User: The target is the bacterial large ribosomal subunit protein uL24: MAGLKRIRKNDEVIVIAGRDRGKRGRVTLVDAERNRVVIEGVNLVKRHTKPNPQKQVQGGIVEQEAAIHASNVMLVDPVSGKRTRVGMRTESDGRKVRVSRRKDGGVIDK

The starting design is a 71-residue minibinder: GSEEWPVQFFVKDKNGNVYEIHEADSLKSAAEIMLELEEKGLQYDIFAAKEEDYLEVVKEYAKLLEERKKQ

Here is the predicted structure of the unmutated complex.
């Protein structure tokens, strides 16, 4: 059973390692099992459509974000606007929400 | 090691939504992933930073496919 997911689609994150270090963006895709995330504006490479010679379909090439390892990112706290470690809080209805561990931070999940 | 990005395969469902991201650490292993995805009839895109890496993967895939025909 998967535990609390640290990074989720639509989170704002900052890259903390690698060649895109310092870039910020919104998460557009998460593969939690392979620990990969795709972030707007991060790791732009060439995307090639699968070749299909039998149907005479040529591949297309566009620049698009490839994945990076989730360990290379931290969440951005929406209140402080700064990178943050993530804690968990259980609401009165039993729902678990992510919160910033910063003193000047806030609730990440709404 | 190499400053080249590994080749990634974004596997898509019938609606075009990506549900799996596979990463290869060599051209041989990339071609083997491509062969497996083709055998399963799955939809996918190939992400590569350098166009020559993409071309080498396709070339290696074609080689593996020809070897398969011998069986």
């Amino acid at each position: 059973m998967a535990g609390l997911k640290r990074i989720r689609k639509n989170d704002e994150v900052i890259v903390i390692a690698g060649r895109d270090r310092g870039k910020r963006g919104r998460v557009t895709l998460v593969d939690a099992e392979r620990n990969r995330v795709v972030i707007e504006g991060v790791n732009l490479v060439k995307r090639h459509t699968k070749p299909n010679p039998q149907k005479q379909v040529q591949g297309g090439i566009v620049e698009q974000e490839a994945a990076i390892h989730a360990s290379n990112v931290m969440l951005v706290d929406p209140v402080s606007g700064k990178r943050t470690r993530v804690g968990m809080r259980t609401e009165s209805d039993g729902r678990k929400v992510r919160v910033s561990r910063r003193k000047d931070g806030g609730v990440i999940d709404k | 090691g190499s400053e080249e990005w590994p080749v990634q395969f974004f596997v898509k469902d019938k609606n075009g939504n990506v549900y799996e991201i596979h990463e290869a650490d060599s051209l041989k292993s990339a071609a083997e992933i491509m062969l497996e995805l083709e055998e399963k009839g799955l939809q996918y895109d190939i992400f590569a930073a350098k166009e020559e890496d993409y071309l080498e993967v396709v070339k290696e895939y074609a080689k593996l496919l020809e070897e398969r025909k011998k069986q």

How does it sit on the target?

Model: Its third strand pairs with a target strand, binder Ile46 and Ala48 making backbone hydrogen bonds to target His48 and Lys46. Binder Phe10, Ile21 and Phe47 pack against the target, while binder Glu23, Glu38 and Asp45 form salt bridges with target Arg36, Lys50 and Arg47. All structures and binding changes here are computed, not measured. Each trial alters the reference, meaning the best binder so far.

User: Would Tyr44 to Gln with Ile46 to Tyr tighten or loosen the grip on the target?

Model: Loosen it greatly, by prediction. Binder Tyr44 rests on target Lys50 and Ile46 pairs with target His48, but the variant cannot be placed reliably. Either substitution could be responsible.

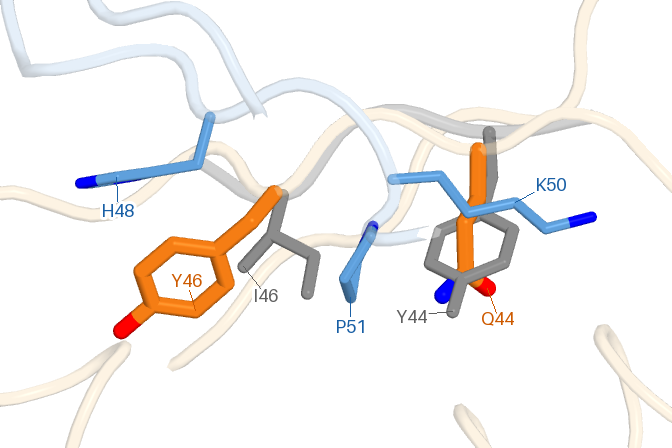
Tyr44 to Gln and Ile46 to Tyr laid onto the reference pose, with old side chains gray, new ones orange, and target His48, Lys50 and Pro51 blue. The close-ups each come from a single predicted structure, whose polar contacts are dashed; a bond that most other predictions lack is treated as absent in the text.

User: Could Ile46 to Met alone boost binding?

Model: No, it likely reduces predicted binding, and no clear pose emerges. Binder Ile46 bonds through its backbone, so its branched side chain may serve to steady the strand, which flexible methionine would do less well.

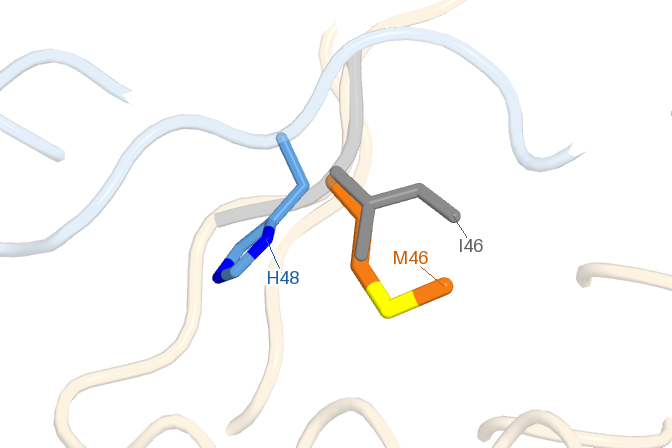
Ile46 to Met beside target His48.

User: Would Phe47 to Ala with Ala49 to Glu compromise the binder's hold?

Model: Yes, the predicted hold weakens. Binder Phe47 lies against target Val45, Arg47, Gln64, Glu65 and Ala66, whereas Ala49 only grazes target Val45. Losing the ring is a plausible cause, but the substitutions come together and the new pose is uncertain.

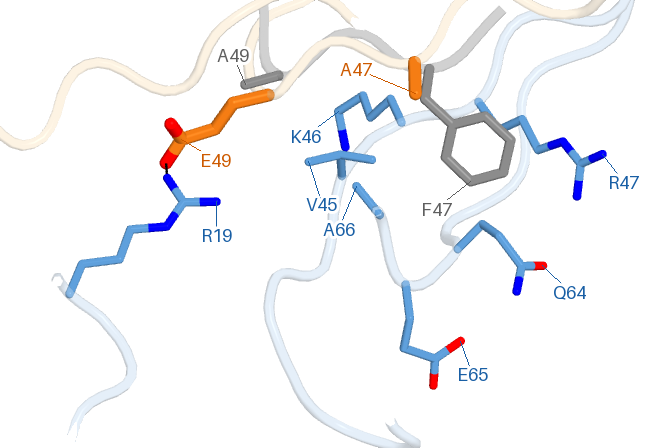
Phe47 to Ala and Ala49 to Glu near target Val45, Arg47 and Ala66.

User: True or false: Ile46 to Asn would boost affinity.

Model: False; predicted affinity falls steeply, with no dependable pose. Asparagine is polar and favors strands less than isoleucine, so it may undermine the pairing with target His48.

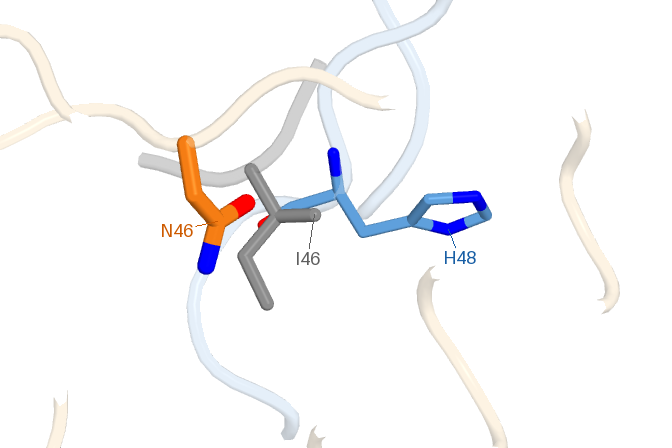
Ile46 to Asn beside target His48.

User: Would Glu20 to Asn with Glu51 to Asp tighten or loosen the grip?

Model: Neither, likely; the predicted grip is about level. Binder position 20 stops packing on target Arg34, and binder Ile21 slips off target Leu29, losses that appear tolerable. Binder position 51 stays peripheral. The starting design remains the reference.

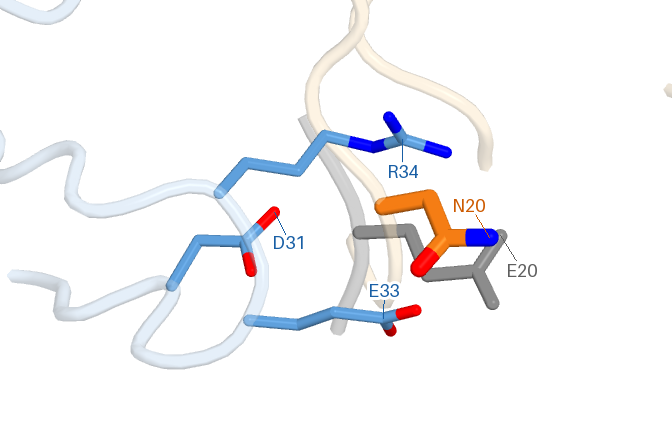
Glu20 to Asn near target Asp31, Glu33 and Arg34.

User: Could Ala48 to Thr boost binding?

Model: Yes, predicted binding improves, making this the reference. Threonine keeps the backbone bond to target Lys46 and adds packing and a hydrogen bond to target His48. Its compact, strand-favoring shape and hydroxyl seem well suited here. Binder Glu23 and Glu51 also gain packing on target Arg36 and Ile61.

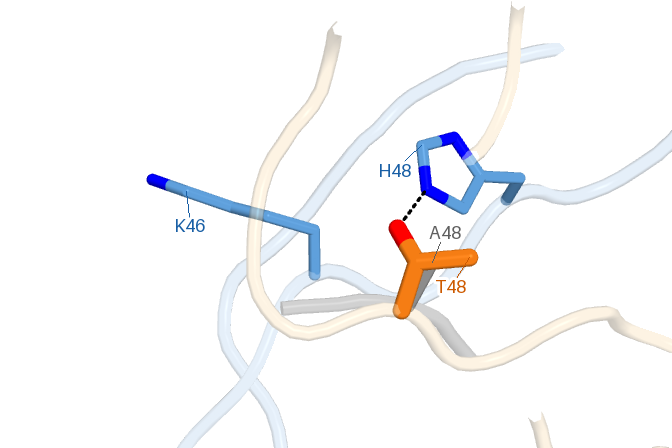
Ala48 to Thr beside target Lys46 and His48.

User: Would Ile46 to Val with Phe47 to Ala compromise the hold?

Model: Yes, severely, in the prediction, and the binder's placement becomes unclear. Valine retains branching where the binder pairs with target His48, so suspicion falls on losing the ring's broad contact, though this trial cannot separate them.

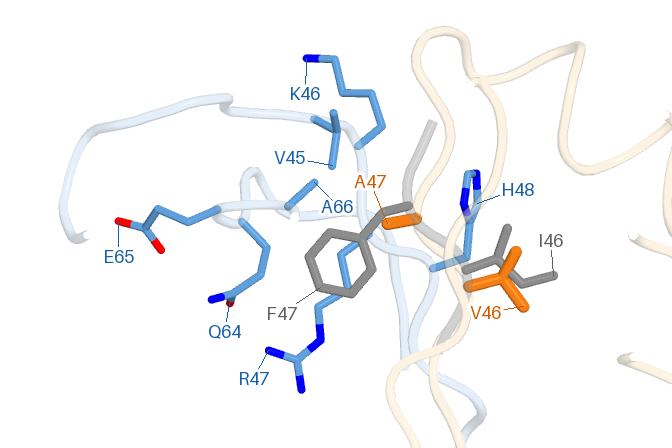
Ile46 to Val and Phe47 to Ala near target Val45, Arg47, His48 and Ala66.

User: True or false: Thr48 to Tyr would boost affinity.

Model: False; modelled affinity goes down. Tyrosine keeps the backbone bond and leans on target Lys46, but gives up threonine's contacts with target His48. Binder Tyr54 gains a hydrogen bond to that histidine, apparently too little to compensate.

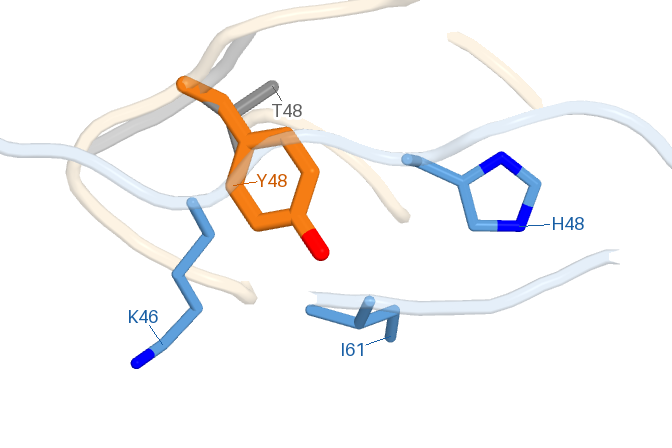
Thr48 to Tyr near target Lys46, His48 and Ile61.

User: Would Ile21 to Asn tighten or loosen the grip?

Model: Loosen it sharply, the prediction says, leaving no trustworthy pose. Binder Ile21 packs against target Leu29, Asp31 and Ala67, and its backbone bonds to that aspartate. A polar amide probably suits this largely greasy patch poorly.

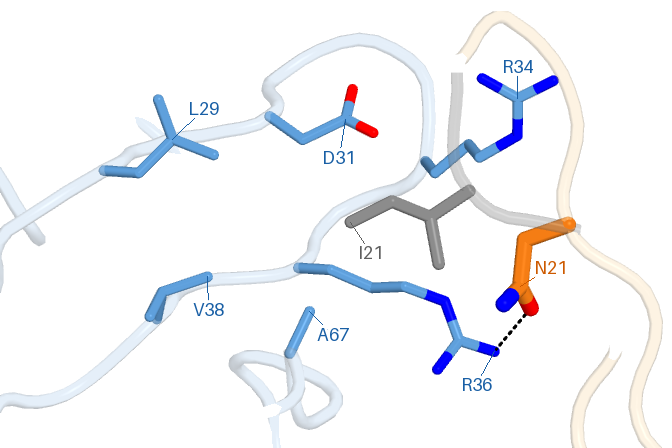
Ile21 to Asn near target Leu29, Asp31 and Ala67.

User: Could Tyr19 to Phe with Tyr54 to Thr boost binding?

Model: No, expected binding is far weaker. Binder Tyr19 only brushes target Asp31, while Tyr54 lies on target His48. Threonine may be too short to reach it, but with paired substitutions and an unresolved pose, that is conjecture.

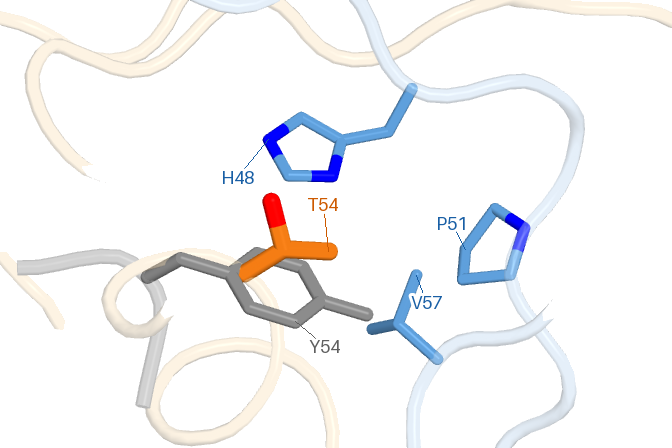
Tyr54 to Thr near target His48, Pro51 and Val57.

User: Would Phe47 to Gln with Thr48 to Ala compromise the hold?

Model: Yes, the computed hold weakens greatly, and the pose is in doubt. The binder loses both the ring covering target Val45 and Ala66 and the hydroxyl bonding to target His48. Both losses may contribute.

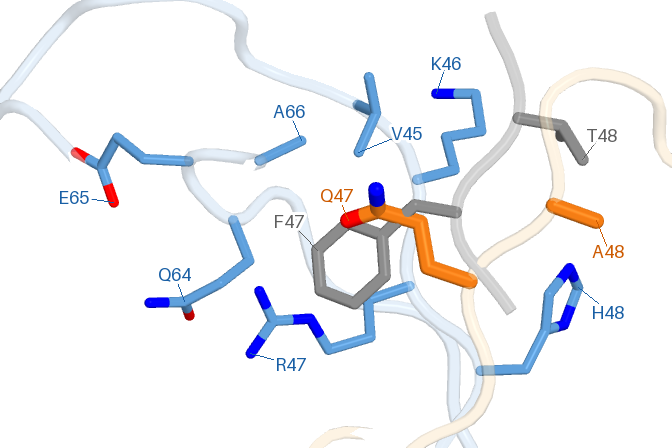
Phe47 to Gln and Thr48 to Ala near target Val45, His48 and Ala66.

User: True or false: Phe47 to Ala alone would boost affinity.

Model: False; predicted affinity plunges, with no convincing placement. This isolates binder Phe47: a methyl group presumably cannot fill the space between target Val45, Arg47 and the stretch from Gln64 to Ala66.

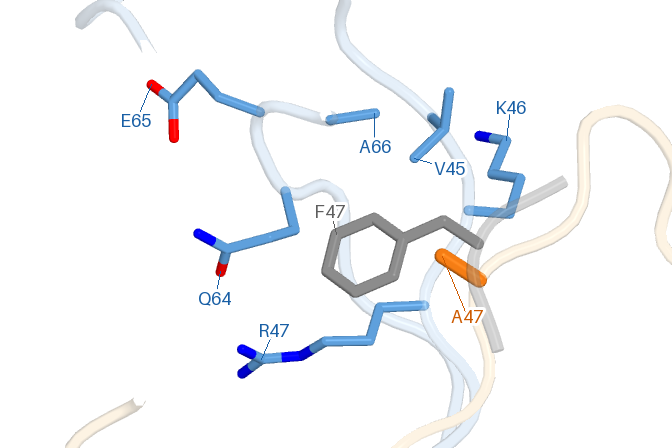
Phe47 to Ala near target Val45, Arg47, Gln64, Glu65 and Ala66.

User: Would Glu20 to Gly with Phe47 to Leu tighten or loosen the grip?

Model: Loosen it, as modelled. Leucine still meets target Val45, Arg47 and Ala66 but no longer packs against Gln64 and Glu65, suggesting that it only partly replaces the ring. Binder position 20 skims target Asp31 either way, though glycine could also destabilize its strand.

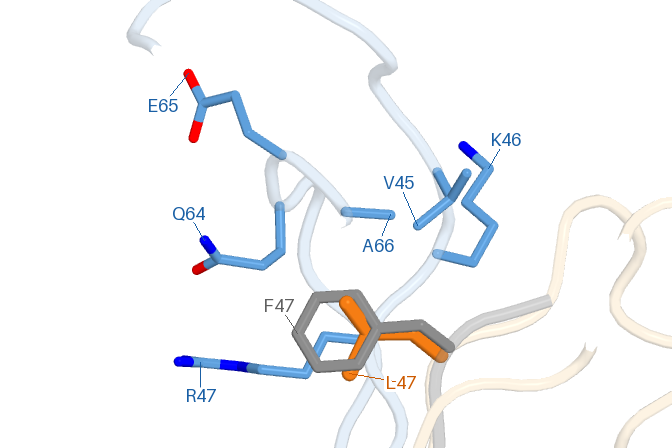
Phe47 to Leu near target Val45, Arg47, Gln64, Glu65 and Ala66.

User: Could Trp5 to Asn with Val18 to Ala boost binding?

Model: Yes, predicted binding rises, and both join the reference. Binder Trp5 packs against target Asn43, Val45 and Ala66, and binder Val18 against target Leu29, yet their replacements make only glancing contact. The contacts do not explain the gain from these loop substitutions.

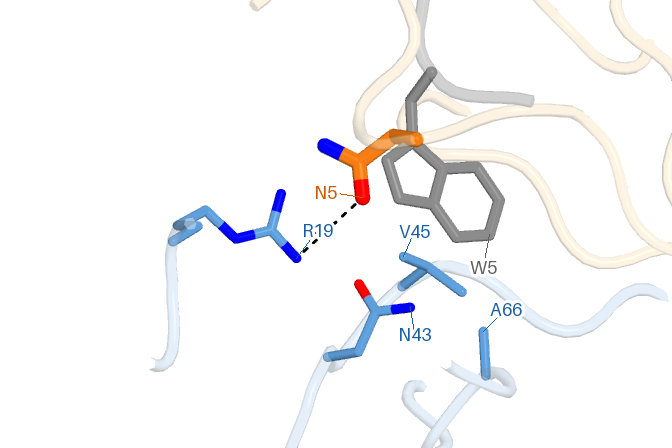
Trp5 to Asn near target Arg19, Asn43, Val45 and Ala66.

User: Would Leu27 to Asp with Gln43 to Asp compromise the hold?

Model: Unlikely; the predicted hold tightens, and both carry forward. Binder position 27 makes no lasting target contact either way, while 43 shifts its light touch from target Asn52 and Lys55 to Lys50. Added negative charge may complement this basic surface, but no firm contact accounts for the improvement.

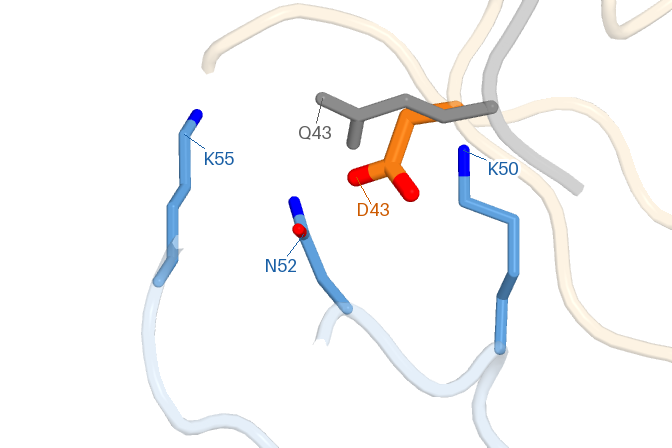
Gln43 to Asp near target Lys50, Asn52 and Lys55.

User: True or false: Tyr19 to Leu with Asp45 to Arg would boost affinity.

Model: False; computed affinity drops a long way. Binder Leu19 gains packing on target Leu29, but binder Arg45 replaces a salt bridge to target Arg47 with contact between like charges. Binder His22 also comes off target Arg34. The charge reversal is the likelier cause, though it is not isolated.

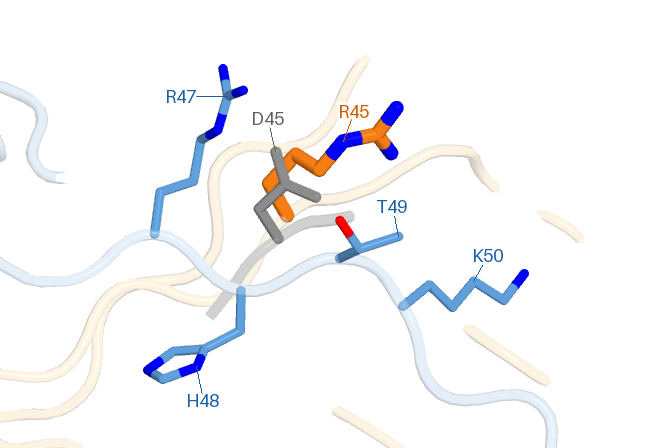
Asp45 to Arg near target Arg47, His48, Thr49 and Lys50.

User: Which design is best overall?

Model: The one combining Trp5 to Asn, Val18 to Ala, Leu27 to Asp, Gln43 to Asp and Ala48 to Thr. It has a confidently modelled interface and is predicted to bind far better than the start.

Its sequence is: GSEENPVQFFVKDKNGNAYEIHEADSDKSAAEIMLELEEKGLDYDIFTAKEEDYLEVVKEYAKLLEERKKQ

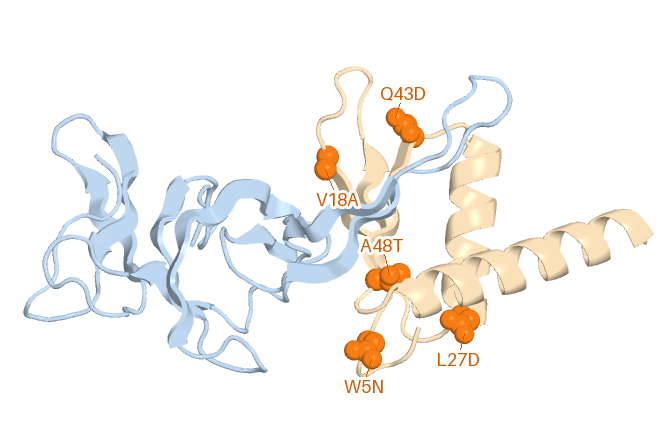
The whole final complex, with the target pale blue, the binder pale orange and side chains that differ from the start as orange spheres.

User: What does this target want from a binder?

Model: The predictions favor a strand paired with target Lys46 and His48. Along it, they prefer branched, hydrophobic isoleucine at binder position 46, a broad phenylalanine ring at 47, and compact, hydrogen-bonding threonine at 48. A second anchor is hydrophobic binder Ile21 against target Leu29 and Ala67.

With less certainty, since the evidence comes from paired substitutions, they favor an acid at binder position 45 facing target Arg47 and an aromatic at binder position 54 against target His48. Binder Glu23 and Glu38 add salt bridges, though neither is varied.

In the binder, the predictions argue against shrinking Phe47, putting methionine or asparagine at 46, making 21 polar, placing bulky tyrosine at 48 and, probably, bringing positive charge to 45.